# Side-chain replacements in a nanobody against a Pseudomonas AHH domain-containing protein

The target is an AHH domain-containing protein from Pseudomonas.

Target sequence: MNRNLGGIKYDNLQAHHIIPEEVWKENITFLGDIGIGGNMDHKENGVLMPDSPAKANQMRRQFYHCGSHAAYSKEVQEEIDAIASDYYDNDITKEQARQRISAIQSRNRALLKSPAIPGLSPVRLS

Starting nanobody (VHH), numbered sequentially rather than by an antibody scheme: EVQLVESGGGLVQAGGFLRLSCELRGSIFEMLLMAWFRQAPGKEREFVAGMRTNTDYAEFVKGRFTISRDNAKSTVYLQMSSLKPEDTAIYFCARGYLGTTDLGPDDMKFWGRGTQVTVSS

Predicted starting complex, target first:
């Protein structure tokens, strides 16, 4: 993952799957059916995250990733479930499904990269 | 379970003031879009004010209402001043989908139960 994010051969950051690994694997049939099943580790699904409050402060980021993030994963799963439902009901095309997955990735990347808010301590992604 | 708990509604005279509060429990609050909507009897729910890092206001409330947030308390506020009878409605707090910046009702994932604001003439 780190190499796909334009990182140098060494860094101290944790690569983070925007659609988490557990969510990707749970939906592998659907993601495969729309032609992106192999893309879990592509740069579109990655973001470099601080792995501690100290690193978040150094990077001037609001969120850091350490341990599980069940609330985040649940919300991502719910959005993907809705896309899959629309796809298998023939309400959207394969390309439209891919576009909606890409939109999740773009929105969540921007959220996860949120700049630090003055006066608010770094927050663990929950 | 994710909950949005509104408070601060009530009966107030025209020209008066109210402060609505909304606490998000059980999910991520920081940097997420929070918004206030309202619904008068027989009307569709309409956007009032929203905030992620910047604030946005419906035209009919500009200069009278102010949205703010306290990230430490996971709470968003709506300070209402110069209230008019036309502001009478149920006011709903909402949190957007992860990362959304759009302010439509369909862009909101979680909704509060609402708090009644009644402005008497």

All structures and outcomes described here come from computation, not from experiment.

## Trial 1. K109->A + F110->Y

In summary, K109->A + F110->Y is a predicted setback relative to the starting design, which remains the baseline. In the binder's CDR3, K109 lies against target E75 and forms a salt bridge with target E78, whereas alanine makes no lasting contact. Tyrosine at 110 keeps the phenylalanine's contact with E75 and adds a hydrogen bond to E78. That neutral bond may be a poor substitute for a positive charge beside this acidic helix.

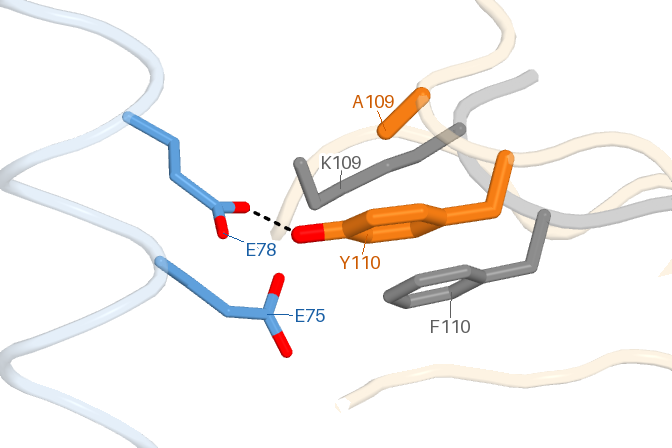
K109->A + F110->Y beside target E75 and E78, with old side chains in gray, new ones in orange and target residues in blue. Each close-up shows one of several predicted models, with close polar atoms joined by dashes; only those that persist from model to model count as bonds in the text.

## Trial 2. I28->V + Y97->R

Predicted affinity for the I28->V + Y97->R variant drops sharply. In CDR1, I28 rests on the target's aromatic F63 and Y72, while the shorter valine only grazes target S126. In CDR3, arginine turns the contact between Y97 and target E79 into a salt bridge, but brings its charge close to target R107. Binder framework residue N71 also loses target L120. Lost hydrophobic packing and charge repulsion may both contribute.

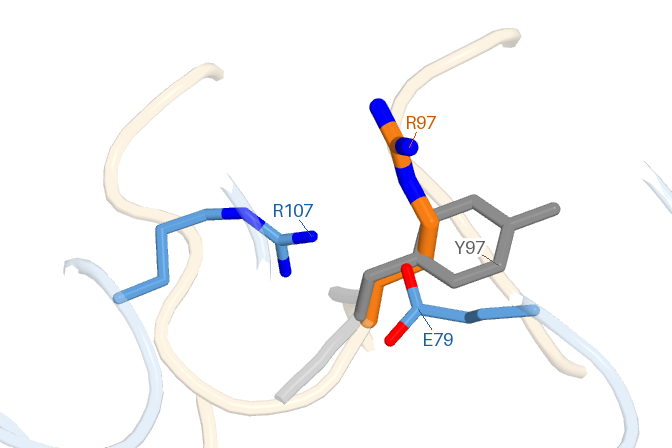
Y97->R with target E79 and R107.

## Trial 3. I28->M + R95->K

The pair I28->M + R95->K seems to hurt modelled binding severely. Methionine gives up target F63 and Y72 and merely brushes target A71 and S126. In CDR3, lysine preserves the salt bridge that R95 makes with target E75. Elsewhere in the binder, T53 reaches target I117 and K109 gains a salt bridge to E75, while F110 loses its contact there. Since the charge pairing survives, the lost aromatic contacts are a plausible cause, although neither replacement is tested alone.

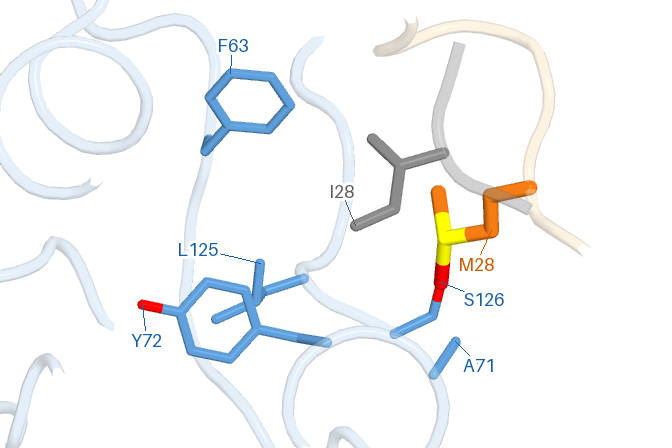
I28->M with target F63, A71, Y72, L125 and S126.

## Trial 4. Y97->K + L98->G

For Y97->K + L98->G, predicted binding is greatly weakened relative to the baseline. Binder L98, in CDR3, sits among target Y72, E75 and L111, with a backbone hydrogen bond to target R107. The variant adopts a different pose, in which glycine only skims target D81, A82 and S85, and K97 has no stable partner in place of E79. Removing the leucine side chain may deprive the loop of an anchor.

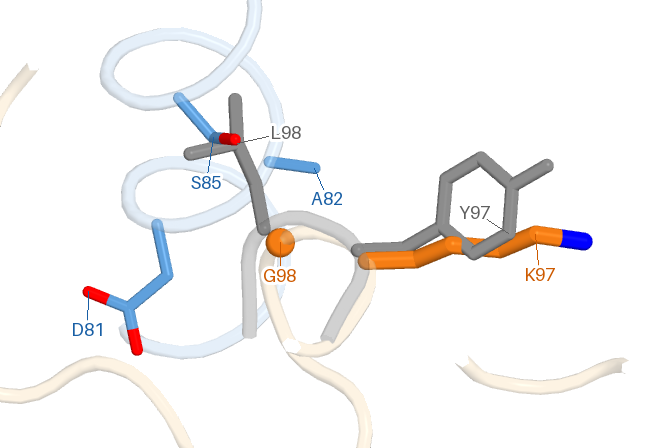
Y97->K + L98->G near target D81, A82 and S85, with the old binder superimposed on the new pose.

## Trial 5. R95->K + G99->D

With R95->K + G99->D, the binder is expected to bind much less tightly. In the baseline CDR3, R95 pairs with target E75, and G99 lightly touches target R107, N108 and L111. The variant cannot be placed reliably on the target, so contacts do not explain the result. Aspartate may be hard to accommodate where glycine offers flexibility and takes up little room.

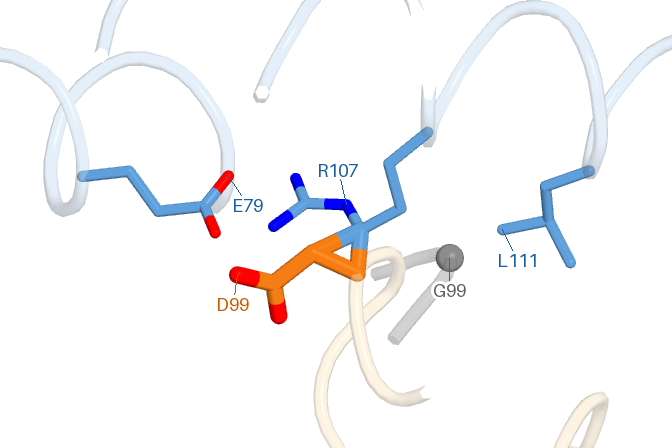
G99->D with target E79, R107 and L111.

## Trial 6. S27->E + I28->K

With S27->E + I28->K in place, the binder is predicted to fall far short of the baseline. In CDR1, S27 hydrogen-bonds to target E75, whereas glutamate sets a like charge beside it. Lysine at 28 leaves target F63 and Y72 for marginal contact with target V123, R124 and S126. Binder T53 and L98 gain interactions, but L32, N71 and F110 lose theirs. Both charges appear poorly suited, one facing an acid and the other replacing a hydrophobic contact.

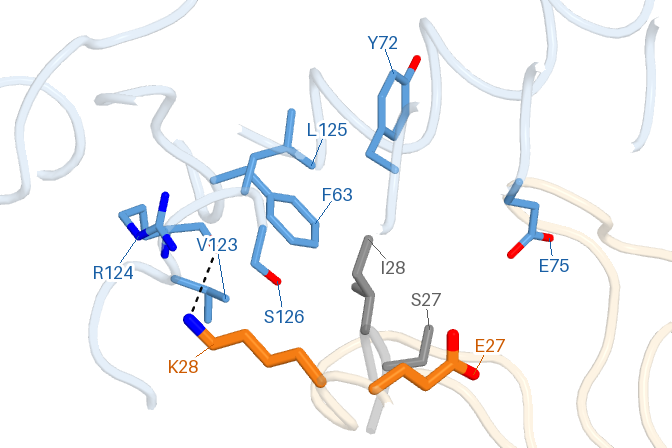
S27->E + I28->K with target F63, Y72, E75 and V123 to S126.

## Trial 7. S27->A + L32->T

Overall, S27->A + L32->T is a predicted improvement, and the variant becomes the baseline. Alanine gives up the serine's hydrogen bond and stays in only faint contact with target E75. Threonine, also in CDR1, loses the contact that L32 makes with target L111. The gain appears elsewhere, as binder E30 settles against target F63. The local losses do not explain the outcome, although smaller side chains may let CDR1 sit more favorably against F63.

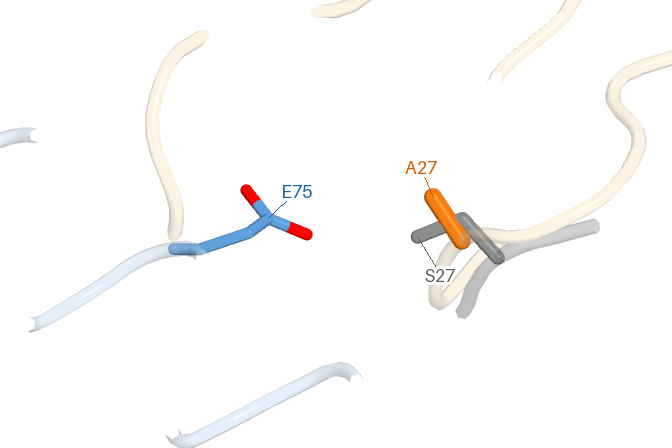
S27->A beside target E75.

## Trial 8. E30->I + M31->S

Predicted affinity for the E30->I + M31->S variant goes up, and both CDR1 replacements join the baseline. Binder E30 contacts target F63 and V123, while isoleucine lies against target Q62, F63 and L120. Serine at 31 keeps F63 but gives up the methionine's reach to target S114 and I117. A branched hydrocarbon plausibly suits these largely nonpolar target loops better than a carboxylate, which is costly to shield from water. The share of each replacement is unresolved.

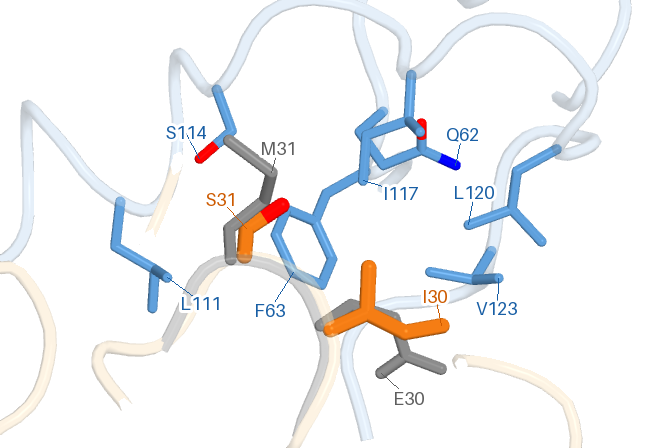
E30->I + M31->S among target residues including Q62, F63, S114, I117, L120 and V123.

## Trial 9. T100->R + K109->T

The combination T100->R + K109->T appears to do considerable harm to predicted binding. In CDR3, T100 only grazes target R107. Arginine forms a salt bridge with target E79 but also presses against the positively charged R107. Threonine at 109 still touches target E75, but reduces the salt bridge with target E78 to a hydrogen bond. Despite some new contacts nearby, binder I28 loses target Y72, S31 loses target F63, and L98 loses its backbone bond to R107. As in trial 2, an arginine that reaches E79 may pay for approaching R107.

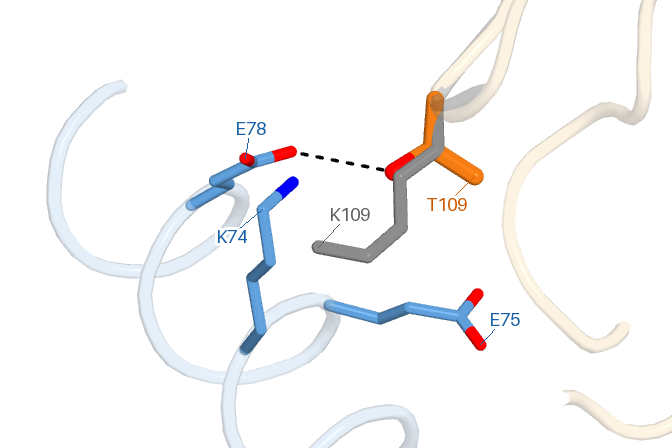
K109->T near target K74, E75 and E78, with the old binder superimposed on the new pose.

## Trial 10. S31->T + L98->H

For S31->T + L98->H, computed binding is much weaker than that of the baseline. Before the change, binder S31 touches target F63 and L98 fits among target Y72, E75 and L111. No dependable pose emerges afterward, so the new contacts are unknown. A flat, polar histidine may fit the leucine's site badly, but the extra methyl group at 31 could also matter.

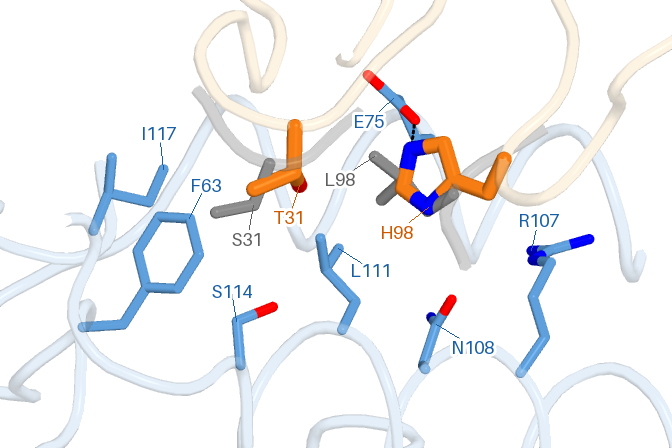
S31->T + L98->H with target F63, E75, R107, N108, L111, S114 and I117.

## Trial 11. R52->V + R95->H

With R52->V + R95->H, the binder is expected to hold the target far less tightly. In the baseline, R52 of CDR2 brushes target A110, L111 and S114, and R95 forms its salt bridge with target E75. The variant's placement is too uncertain to assign contacts. Histidine is shorter than arginine and mostly uncharged at neutral pH, so it probably cannot sustain that bridge. The pair also removes positive charge from a binder that faces an acidic helix.

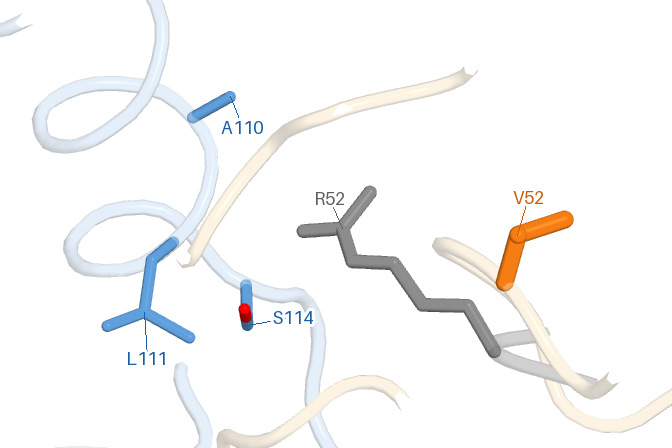
R52->V near target A110, L111 and S114, with the variant superimposed on the earlier design's pose.

## Trial 12. Y97->N + L98->Q

With Y97->N + L98->Q in place, the modelled binder underperforms the baseline by a wide margin. Asparagine trades the tyrosine's packing against target E79 for glancing contact with E79 and R107. Glutamine retains the leucine's partners and backbone bond, and adds a hydrogen bond to target N108. Keeping the same neighbors may not be enough, because an amide beside target Y72 and L111 offers less hydrophobic burial than leucine. Loss of the ring at 97 may add to the cost.

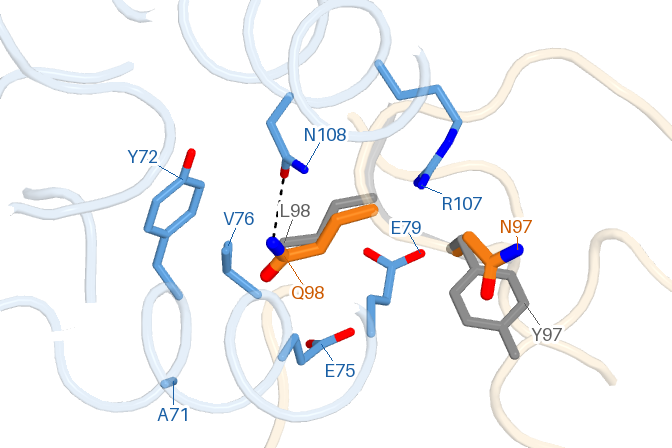
Y97->N + L98->Q among target residues including Y72, E75, E79, R107 and N108.

## Trial 13. A27->I + G99->T

Taken together, A27->I + G99->T amounts to a large predicted setback. Isoleucine at 27, like alanine, scarcely reaches target E75. Threonine at 99 engages more than glycine does, lying against target I104 and R107 and making backbone hydrogen bonds to target E79 and R107. Binder S31 also gains a hydrogen bond to target S114. However, I28 and S31 both lose target F63, and L98 loses its bond to R107. Added bulk at either position may shift the binder away from its favorable CDR1 contacts.

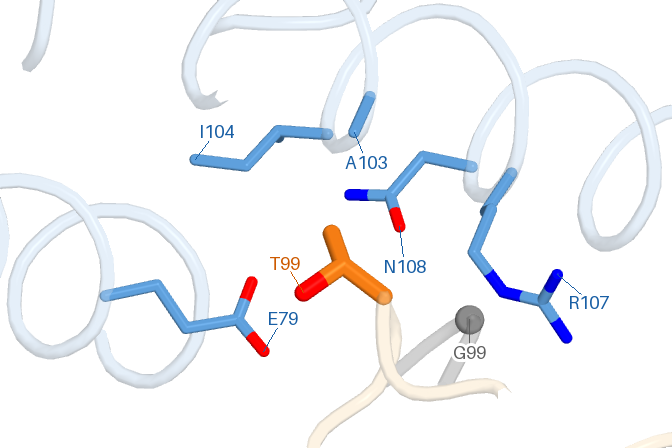
G99->T near target E79, A103, I104, R107 and N108, with the old binder superimposed on the new pose.

## Trial 14. I28->V + R52->K

Predicted affinity for the I28->V + R52->K variant goes down. Valine keeps target F63 but no longer reaches target Y72, and lysine loses the arginine's light contact with target A110, L111 and S114. The result is consistent with isoleucine's extra carbon helping to span the aromatic residues, though a contribution from binder position 52 cannot be excluded.

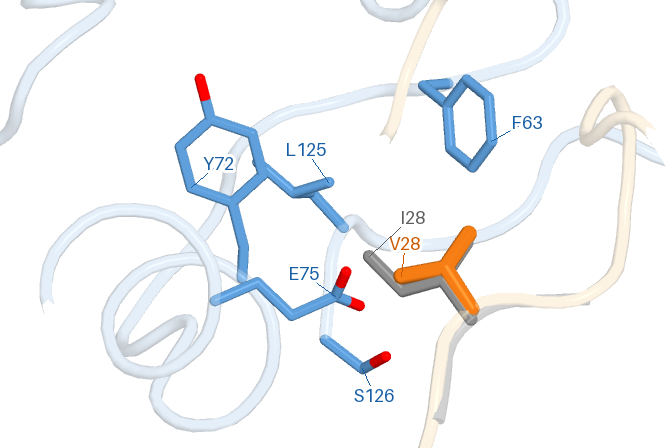
I28->V with target F63, Y72, E75, L125 and S126.

## Trial 15. L98->T + T100->Y

The pair L98->T + T100->Y seems to damage computed binding badly. Threonine at 98 keeps target L111 and the backbone bond to target R107, and hydrogen-bonds to target N108, but loses target Y72 and E75. Tyrosine at 100 leans on R107. Binder I28 gains L111, K109 bonds to the backbone of E75, and S31 exchanges target F63 for S114. The added contacts apparently fail to offset a smaller, more polar residue at 98 and the loss at F63.

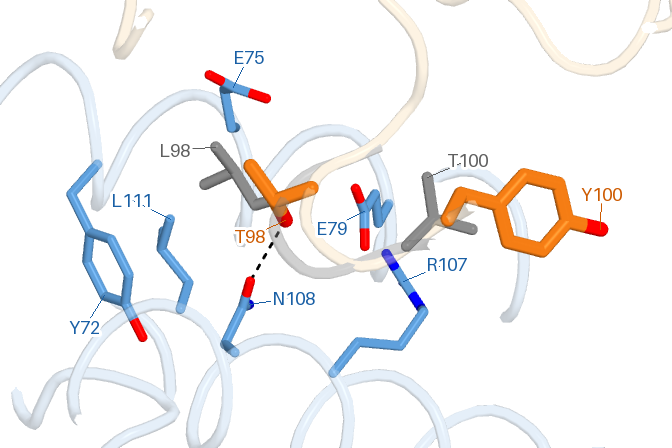
L98->T + T100->Y with target Y72, E75, E79, R107, N108 and L111.

## Final design and target preferences

The best design is the baseline from trial 8, which carries S27->A + E30->I + M31->S + L32->T. It is predicted to bind far better than the starting design, and its interface is modelled with confidence.

Final sequence: EVQLVESGGGLVQAGGFLRLSCELRGAIFISTLMAWFRQAPGKEREFVAGMRTNTDYAEFVKGRFTISRDNAKSTVYLQMSSLKPEDTAIYFCARGYLGTTDLGPDDMKFWGRGTQVTVSS

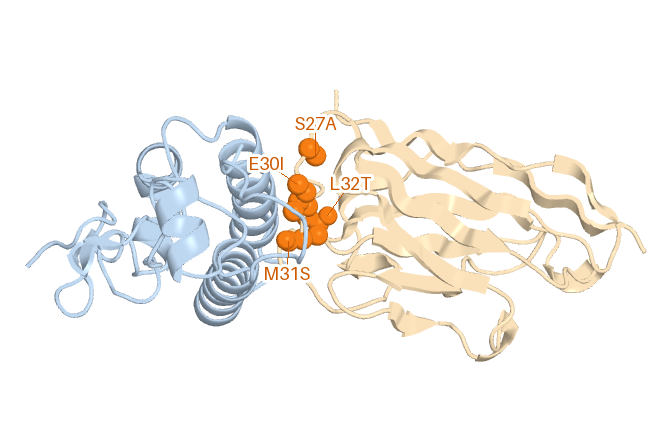
The final complex, with the target in pale blue, the binder in pale orange and the side chains that differ from the start as orange spheres.

The predictions favor a CDR1 that presents branched hydrophobic side chains around target F63. Binder I28 spans target F63 and Y72, and I30 meets target Q62, F63 and L120, the last of which also touches framework N71. Small residues at binder positions 27, 31 and 32 accompany this arrangement. In CDR3, the predictions favor leucine at 98 against target Y72, E75 and L111, followed by glycine at 99. The target's acidic helix is matched by positive binder residues, R95 for E75 and K109 for E78, and by aromatic ones, Y97 against E79 and F110 against E75.

The predictions disfavor shorter, unbranched or charged replacements for binder I28, glycine or polar residues at 98, an acid at 27, and loss of positive charge at 95 or 109. They also disfavor arginine at 97 or 100, near target R107, and added bulk at 99 or 100. Because every trial pairs two replacements, these preferences for single positions are inferences. Across the trials, new hydrogen bonds and salt bridges do not rescue predicted binding when the hydrophobic contacts with target F63 or Y72 are lost.